# Antibody Fv substitutions at the interface with an Enterobacterales DNA-binding protein

Target, a DNA-binding protein from Enterobacterales (residues unprefixed): MITLDIKEFSMLLGIRESEIYHHIRKGIPINGVPFPKPLKQIKTHRFNYEEVMRFIEDLKGKGEL

Starting Fv (heavy chain H:, light chain L:, each numbered sequentially): VH: EVQLLESGGGLVRPGGSLRLSCAASEFTFSKYTMVWVRQAPGKGLEWVSAIKGKDGKTYYADSVKSRFTISRDNSKNTLYLQMNSLRAEDTAVYYCARQGSSNQPSLALWGRGTLVTVSS VL: QSVLTQPPSVSAAPGQKVAVSCSGSSSIIRLMWISWYQQLPGTAPKLLIYDNNKRASGIPDRFSGSKSGTSATLGITGLQTGDEADYYCGTKEIVSAIHVFGGGTRLTVL

The predicted pose of the binder on its target:
Amino acid sequence: MITLDIKEFSMLLGIRESEIYHHIRKGIPINGVPFPKPLKQIKTHRFNYEEVMRFIEDLKGKGEL
Amino acid sequence: EVQLLESGGGLVRPGGSLRLSCAASEFTFSKYTMVWVRQAPGKGLEWVSAIKGKDGKTYYADSVKSRFTISRDNSKNTLYLQMNSLRAEDTAVYYCARQGSSNQPSLALWGRGTLVTVSS
Amino acid sequence: QSVLTQPPSVSAAPGQKVAVSCSGSSSIIRLMWISWYQQLPGTAPKLLIYDNNKRASGIPDRFSGSKSGTSATLGITGLQTGDEADYYCGTKEIVSAIHVFGGGTRLTVL
């Protein structure tokens, strides 16, 4: 299973790591797209790559608004 | 038939200020993220700043942060770049560009550019 | 080092084909929109390819884009002397309006 850490995800989205922590903790979507949940069994916050890929694909579908 | 036209470039001394304008026509200006890209003589393209259409959120390259201010006047279909505390390394052609309107954010529309020269 | 890396130059003869590479991390190349821009001498950049492999309006099909692994590629076939230009790859961060360009590649048609 391929995973991403917070730093990599921050770079891809173009938002600060603190904003990613905020989305995780509060469950806040971006542009109505649910934010991925980190893998629970890993002590550092990591995300499933395929789930991130789907999230990004869904965000791309929302367009520039 | 130009859709983006930059103006306001010129020669200025270090520490000086200039305001660039970009007049937009033939599209719904307020919908689009607008972007400034610069190119120093003989160098590559460098993204400078952007302002989103929907929420007006602004973004700046680290090299210009706190010195440059991007803004827009949707009633005049005009994008601005206020450049303060100019340095020699800010010498470049400044291009205005429009980011794509849908799920494809490339820079499809570019102005002709305006030259800014910062020299003693 | 730049997020997107391009060779400084490439050359080929008229009528031949050439590839211009744009290297980045696997995450960037796989997940982001890759665009290609042509800048003819003394002119503004012009969009050639958007969304990795789609030609912009009016761009002939001898220009193509692809990506694989850590690299995106602009392909140009049937080279003409008028193709002599600087070529840039570019992308945008997914949520922000921050754009990133490669360093550019000068194509010489010999």

All structures and binding effects were computed rather than measured, and may not hold in an experiment.

## The light-chain loops and CDR-H1

L:S96I, in CDR-L3, ranked lower than the starting design. The serine had lain against G14 and formed a main-chain hydrogen bond with L13, whereas the variant gave no reliable binding pose. A bulky, β-branched side chain may fit poorly where the two backbones run so close together.

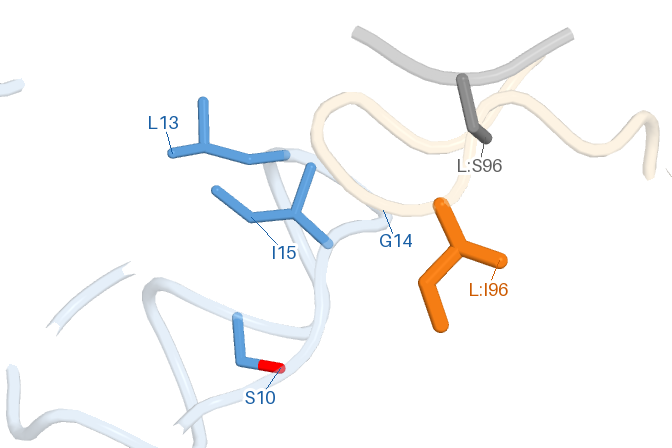
L:S96I overlaid on the earlier pose near S10, L13, G14 and I15, with the old side chain in gray, the new one in orange and target residues in blue. Each close-up shows one of several predicted models, with close polar atoms joined by dashes; the text counts only contacts that most of the models share.

L:W33V, in CDR-L1, also scored below the starting design. The tryptophan had packed against K60, and with valine the complex could not be modelled with confidence. An aromatic ring offers a broad surface to a lysine side chain, which the much shorter valine probably could not supply.

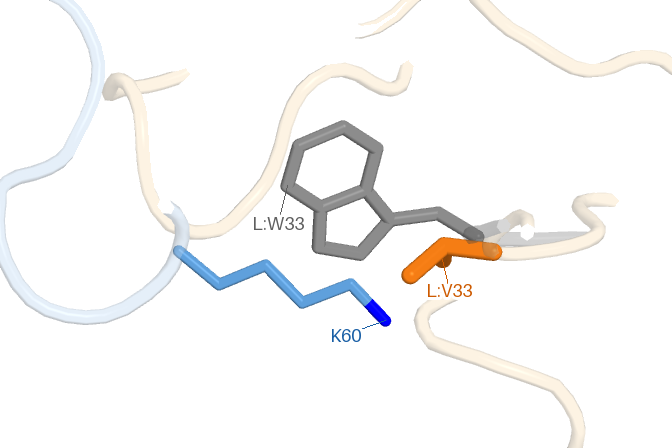
L:W33V overlaid on the earlier pose beside K60.

L:R30P, in the same loop, left the ranking essentially unchanged. Arginine had rested against Y49, while proline only grazed it, and neighboring L:L31 lost contact with I56. The arginine's packing therefore appeared dispensable. The starting design remained the running best.

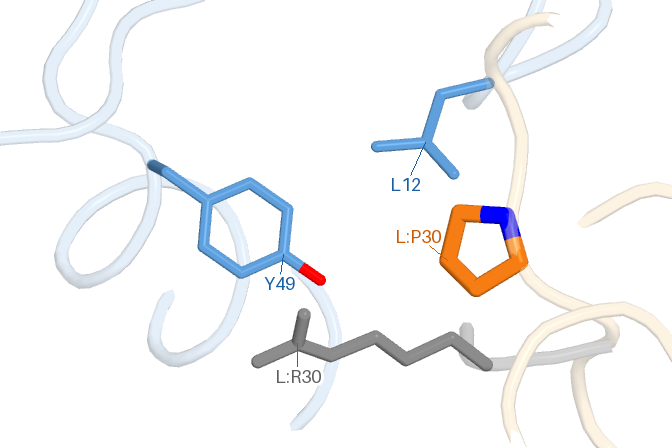
L:R30P near L12 and Y49, with the earlier binder overlaid on the new pose.

H:T33Y/L:V95A/L:S96L was expected to reduce affinity. In CDR-H1, H:T33 had hydrogen-bonded to E64. In CDR-L3, both L:V95 and L:S96 had bonded to the L13 backbone, with the valine packing among L13, I15 and I30 and the serine against G14. No dependable pose emerged, and the loss could not be assigned to any one substitution.

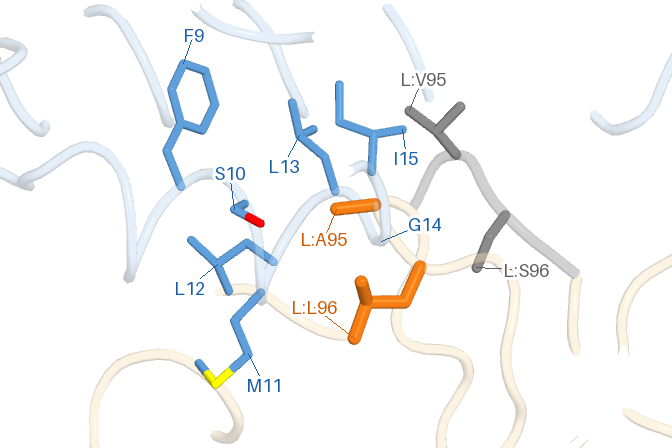
The L:V95A/L:S96L substitutions overlaid on the earlier pose along target residues F9 to I15.

H:T33F alone ranked lower than the starting design and likewise left the pose uncertain. Phenylalanine has no hydroxyl to donate a hydrogen bond to E64. Since tyrosine, which has one, had also been part of a lower-ranking variant, the position may need a side chain that is small as well as polar.

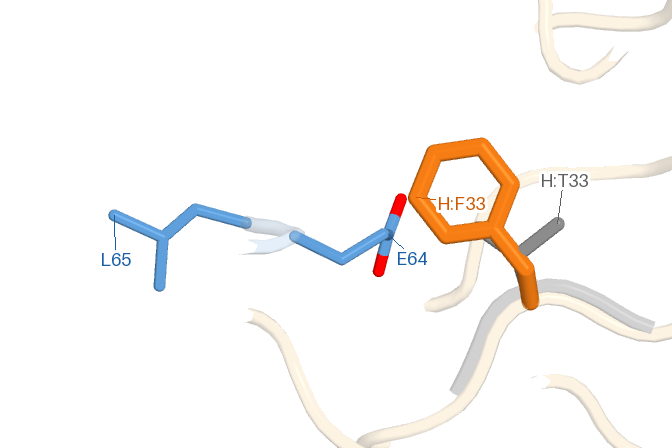
H:T33F overlaid on the earlier pose near E64 and L65.

L:S96A was predicted to bind more weakly, again without a well-defined pose. Alanine should fit wherever serine does and can make the same main-chain bond to L13, so bulk alone could not account for the results at this position. Every replacement had removed the hydroxyl, suggesting a role in shaping or solvating the loop beside G14, although the contacts did not reveal one.

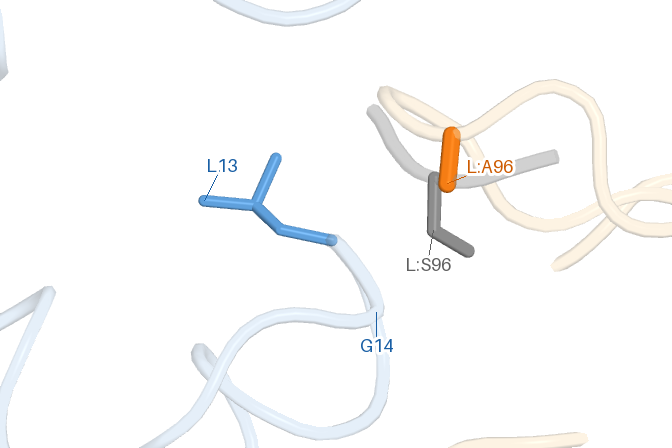
L:S96A beside L13 and G14.

## CDR-H3 and the target's C-terminal end

H:P105L scored far above the starting design and became the running best. Proline had made no persistent contact with the target, whereas leucine packed against K60. The pose shifted, and adjacent H:Q104 gained hydrogen bonds to the backbones of K60, G63 and L65, while L:L31 moved away from L12, M53 and I56. Replacing proline both frees the backbone and adds a longer hydrophobic side chain, and either could have helped CDR-H3 engage this end of the target.

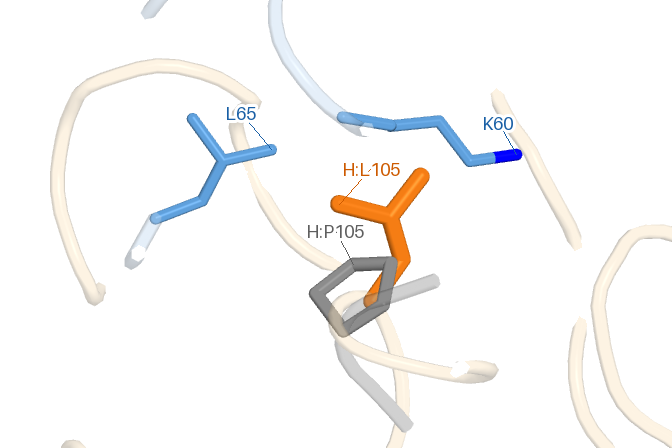
H:P105L near K60 and L65, with the earlier binder overlaid on the new pose.

## The light chain against the target's helices

L:R30Q/L:L31F/L:W33F was expected to enhance affinity further and was carried forward. In the shifted pose, L:R30 had formed a salt bridge with E8 and a hydrogen bond to the T3 backbone, and glutamine exchanged these for packing on I2. L:L31 had touched L4, E8 and Y49, whereas phenylalanine spread across I2, T3, L4, L12, Y49, V52 and M53. L:F33 kept the tryptophan's contacts with M53 and I56 and added K60.

Elsewhere, H:L105 gained contact with L65 and L:I28 with E8, while H:Q104 lost its bonds to the target backbone. Fuller coverage of a largely hydrophobic surface plausibly outweighed the lost polar contacts, but no substitution could be credited individually.

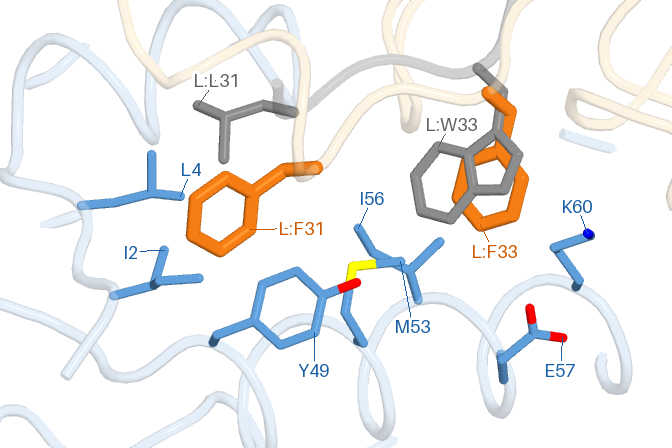
The L:L31F/L:W33F substitutions near I2, L4, Y49, M53, I56 and K60.

L:F31L/L:F33W/L:E93P ranked about level with the running best and was not retained. The restored leucine reached only L4, E8 and Y49, and the restored tryptophan held M53 and I56 but not K60. In CDR-L3, proline added L13 to the G14 contact that glutamate had made. A salt bridge between L:D51 and K60 disappeared, while H:S102 met K60, L:S27 bonded to E8 and L:M32 met M11. Gains and losses may have cancelled, or the two phenylalanines may have mattered less than their contacts implied.

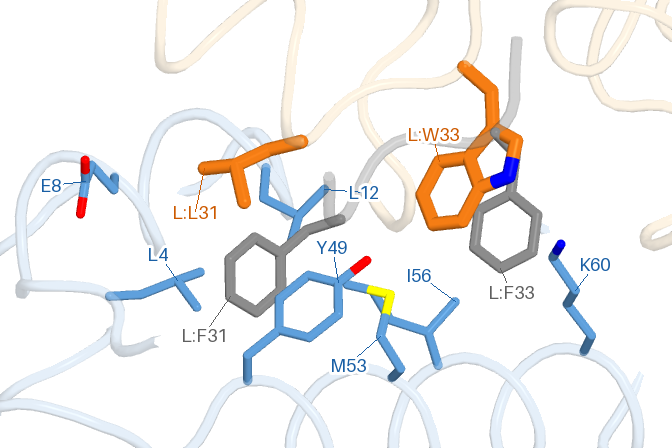
The L:F31L/L:F33W substitutions near L4, E8, L12, Y49, M53, I56 and K60.

L:E93Q was predicted to bind more tightly and became the running best. Glutamine kept the contact with G14 and added a hydrogen bond to the M11 backbone. In addition, H:S102 packed on K60 and L:S26 bonded to E8. An amide can donate a hydrogen bond to a backbone carbonyl, whereas a carboxylate would be repelled by it, so the gain could have come from the new bond or simply from removing the charge.

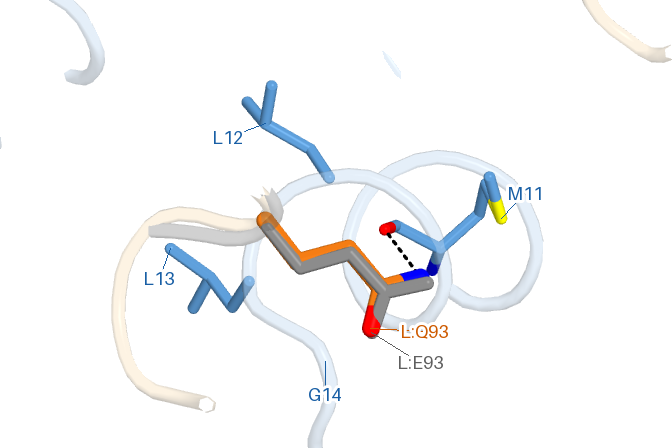
L:E93Q beside M11, L12, L13 and G14.

## The E64 region and the hydrophobic face

H:Y32T, in CDR-H1, scored on a par with the running best. Tyrosine had only brushed E64, threonine made no lasting contact, and H:S102 lost its packing on K60. Unlike neighboring H:T33, this position seemed to contribute little.

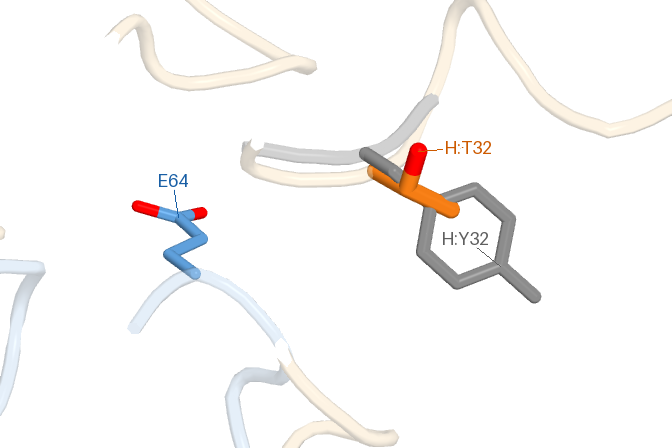
H:Y32T near E64.

H:G53F, in CDR-H2, had no appreciable effect on predicted affinity. Glycine had lain just within reach of E64, and the phenylalanine did not settle against the target. The ring presumably found room but no hydrophobic partner at this polar edge.

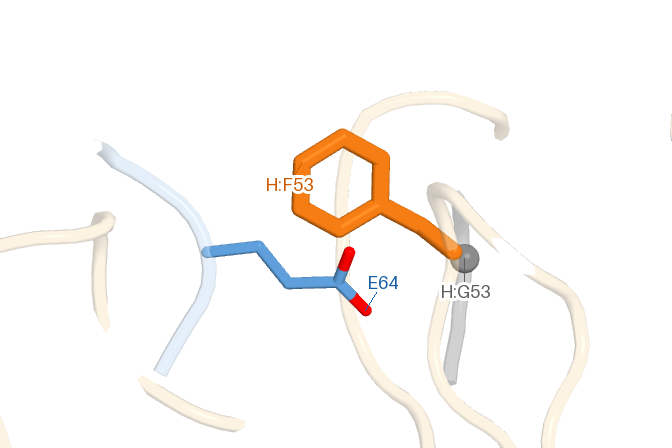
H:G53F near E64.

L:F31S ranked alongside the running best. Of the broad patch that phenylalanine had covered, from I2 and L4 to Y49 and M53, serine retained only L12, while the L:Q30 backbone gained a hydrogen bond to Y49. That bond may have compensated in part, but the contacts did not explain why so much packing could be lost without cost. The ring was evidently not essential to the ranking, and it stayed in the running best only because serine offered no gain.

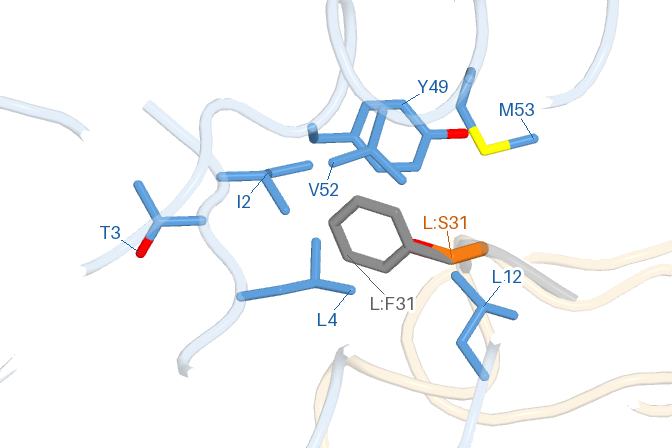
L:F31S among I2, T3, L4, L12, Y49, V52 and M53.

H:G53R was expected to leave affinity much as it was. In place of glycine's marginal contact with E64, arginine bonded to the G63 backbone, and L:F33 packed on K60. An exposed hydrogen bond from a flexible side chain often yields little once desolvation and ordering are paid for, which may have applied here. Neither substitution at H:53 was kept.

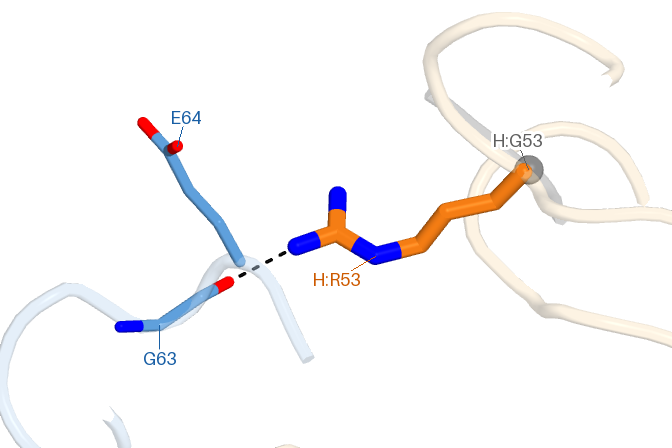
H:G53R near G63 and E64.

## CDR-L3 and the surrounding loops

L:Q30K/L:K92Q/L:Q93G scored far below the running best. L:K30 lost the glutamine's packing on I2. L:K92 had hydrogen-bonded to the backbone of L65, the last residue of the target sequence, whereas glutamine there only skimmed L12. L:G93 gave up the bond to M11 and made only faint contact with L12, L13 and G14.

H:Q99 also lost its bond to L65, and new contacts between H:K52 and L65 evidently did not make up the difference. At E8, L:S27 took over from L:S26 and L:I28. Removing a positive charge near the target's C-terminus and loosening CDR-L3 with glycine were both plausible causes, but the variant did not separate them from each other or from L:Q30K.

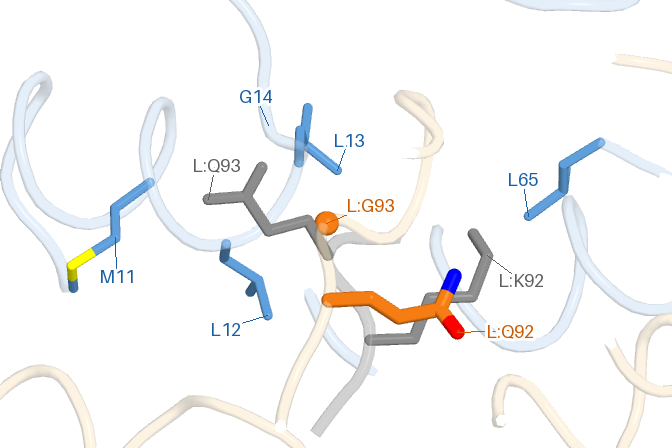
The L:K92Q/L:Q93G substitutions near M11, L12, L13, G14 and L65.

L:Q93S ranked neither higher nor lower than the running best and was not adopted. Serine lost the bond to M11 and only lightly touched the stretch from M11 to G14. Meanwhile, L:S96 bonded to the G14 backbone, H:K54 met E64, and L:F33 replaced H:S102 against K60. This tolerance suggested that L:E93Q had helped mainly by removing a negative charge, although the new contacts could also have offset the lost bond.

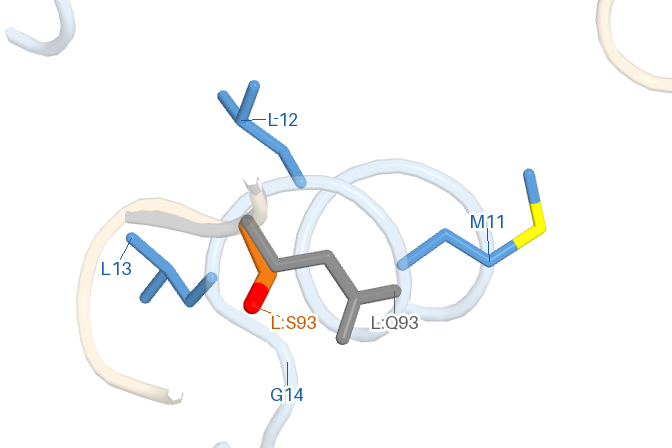
L:Q93S beside M11, L12, L13 and G14.

H:L105P/L:F31L/L:Q93A was predicted to bind more weakly than the running best. Proline lost the leucine's packing on L65, L:L31 covered a smaller patch comprising L12, Y49, M53 and I56, and L:A93 could not maintain the bond to M11. The pose shifted, breaking the hydrogen bonds from H:Q99 to L65 and from L:S26 to E8, despite new light-chain contacts with L12, G14 and K60. Because smaller residues had been tolerated singly at L:31 and L:93, the return of proline was the likeliest cause, though it was not isolated here.

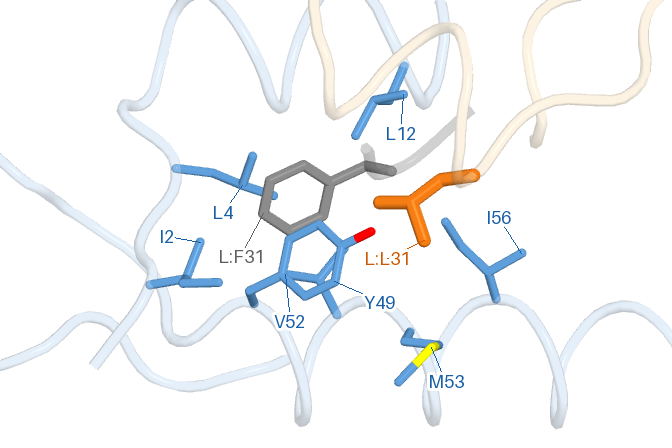
The L:F31L substitution near I2, L4, L12, Y49, V52, M53 and I56.

## The assembled interface

The best design overall carried H:P105L/L:R30Q/L:L31F/L:W33F/L:E93Q. It ranked far higher than the starting design, and its interface was predicted with confidence.

Final Fv: VH: EVQLLESGGGLVRPGGSLRLSCAASEFTFSKYTMVWVRQAPGKGLEWVSAIKGKDGKTYYADSVKSRFTISRDNSKNTLYLQMNSLRAEDTAVYYCARQGSSNQLSLALWGRGTLVTVSS VL: QSVLTQPPSVSAAPGQKVAVSCSGSSSIIQFMFISWYQQLPGTAPKLLIYDNNKRASGIPDRFSGSKSGTSATLGITGLQTGDEADYYCGTKQIVSAIHVFGGGTRLTVL

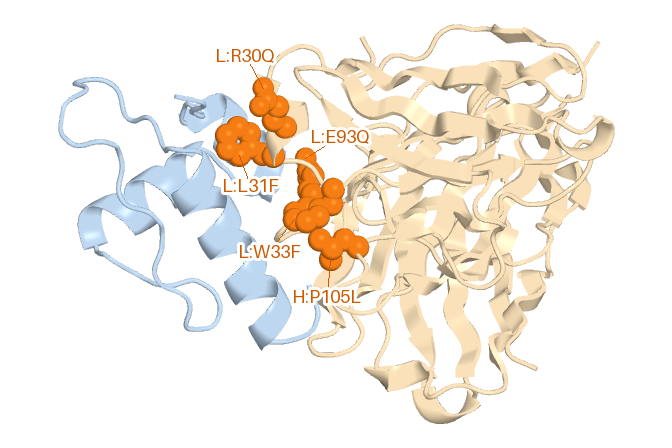
The whole final complex, with the target in pale blue, the binder in pale orange and side chains that differ from the start as orange spheres.

The predictions favored a binder that paired CDR-L3 with the target backbone at L12 and L13. Hydrophobic L:I94 and L:V95 packed against L12, L13, I15, I30 and I56, although neither was tested alone. Serine was preferred at L:96, and a neutral polar residue, glutamine or serine, at L:93. Across the helical face, the predictions favored an aromatic side chain at L:33, against M53 and I56, with L:D51 pairing with K60 nearby. Phenylalanine at L:31 covered a wide area but was replaceable.

At the target's C-terminal end, the predictions favored leucine at H:105, the substitution behind the largest gain, and a small hydrogen-bonding residue at H:33 for E64. L:K92 and H:Q99 bonded to the L65 backbone and appeared worth preserving, while the changes tried at H:32 and H:53 offered nothing. The features to avoid, on these predictions, were proline at H:105, a bulky aromatic at H:33, valine at L:33, glutamate at L:93 and nonpolar side chains at L:96, along with the combination L:Q30K/L:K92Q/L:Q93G.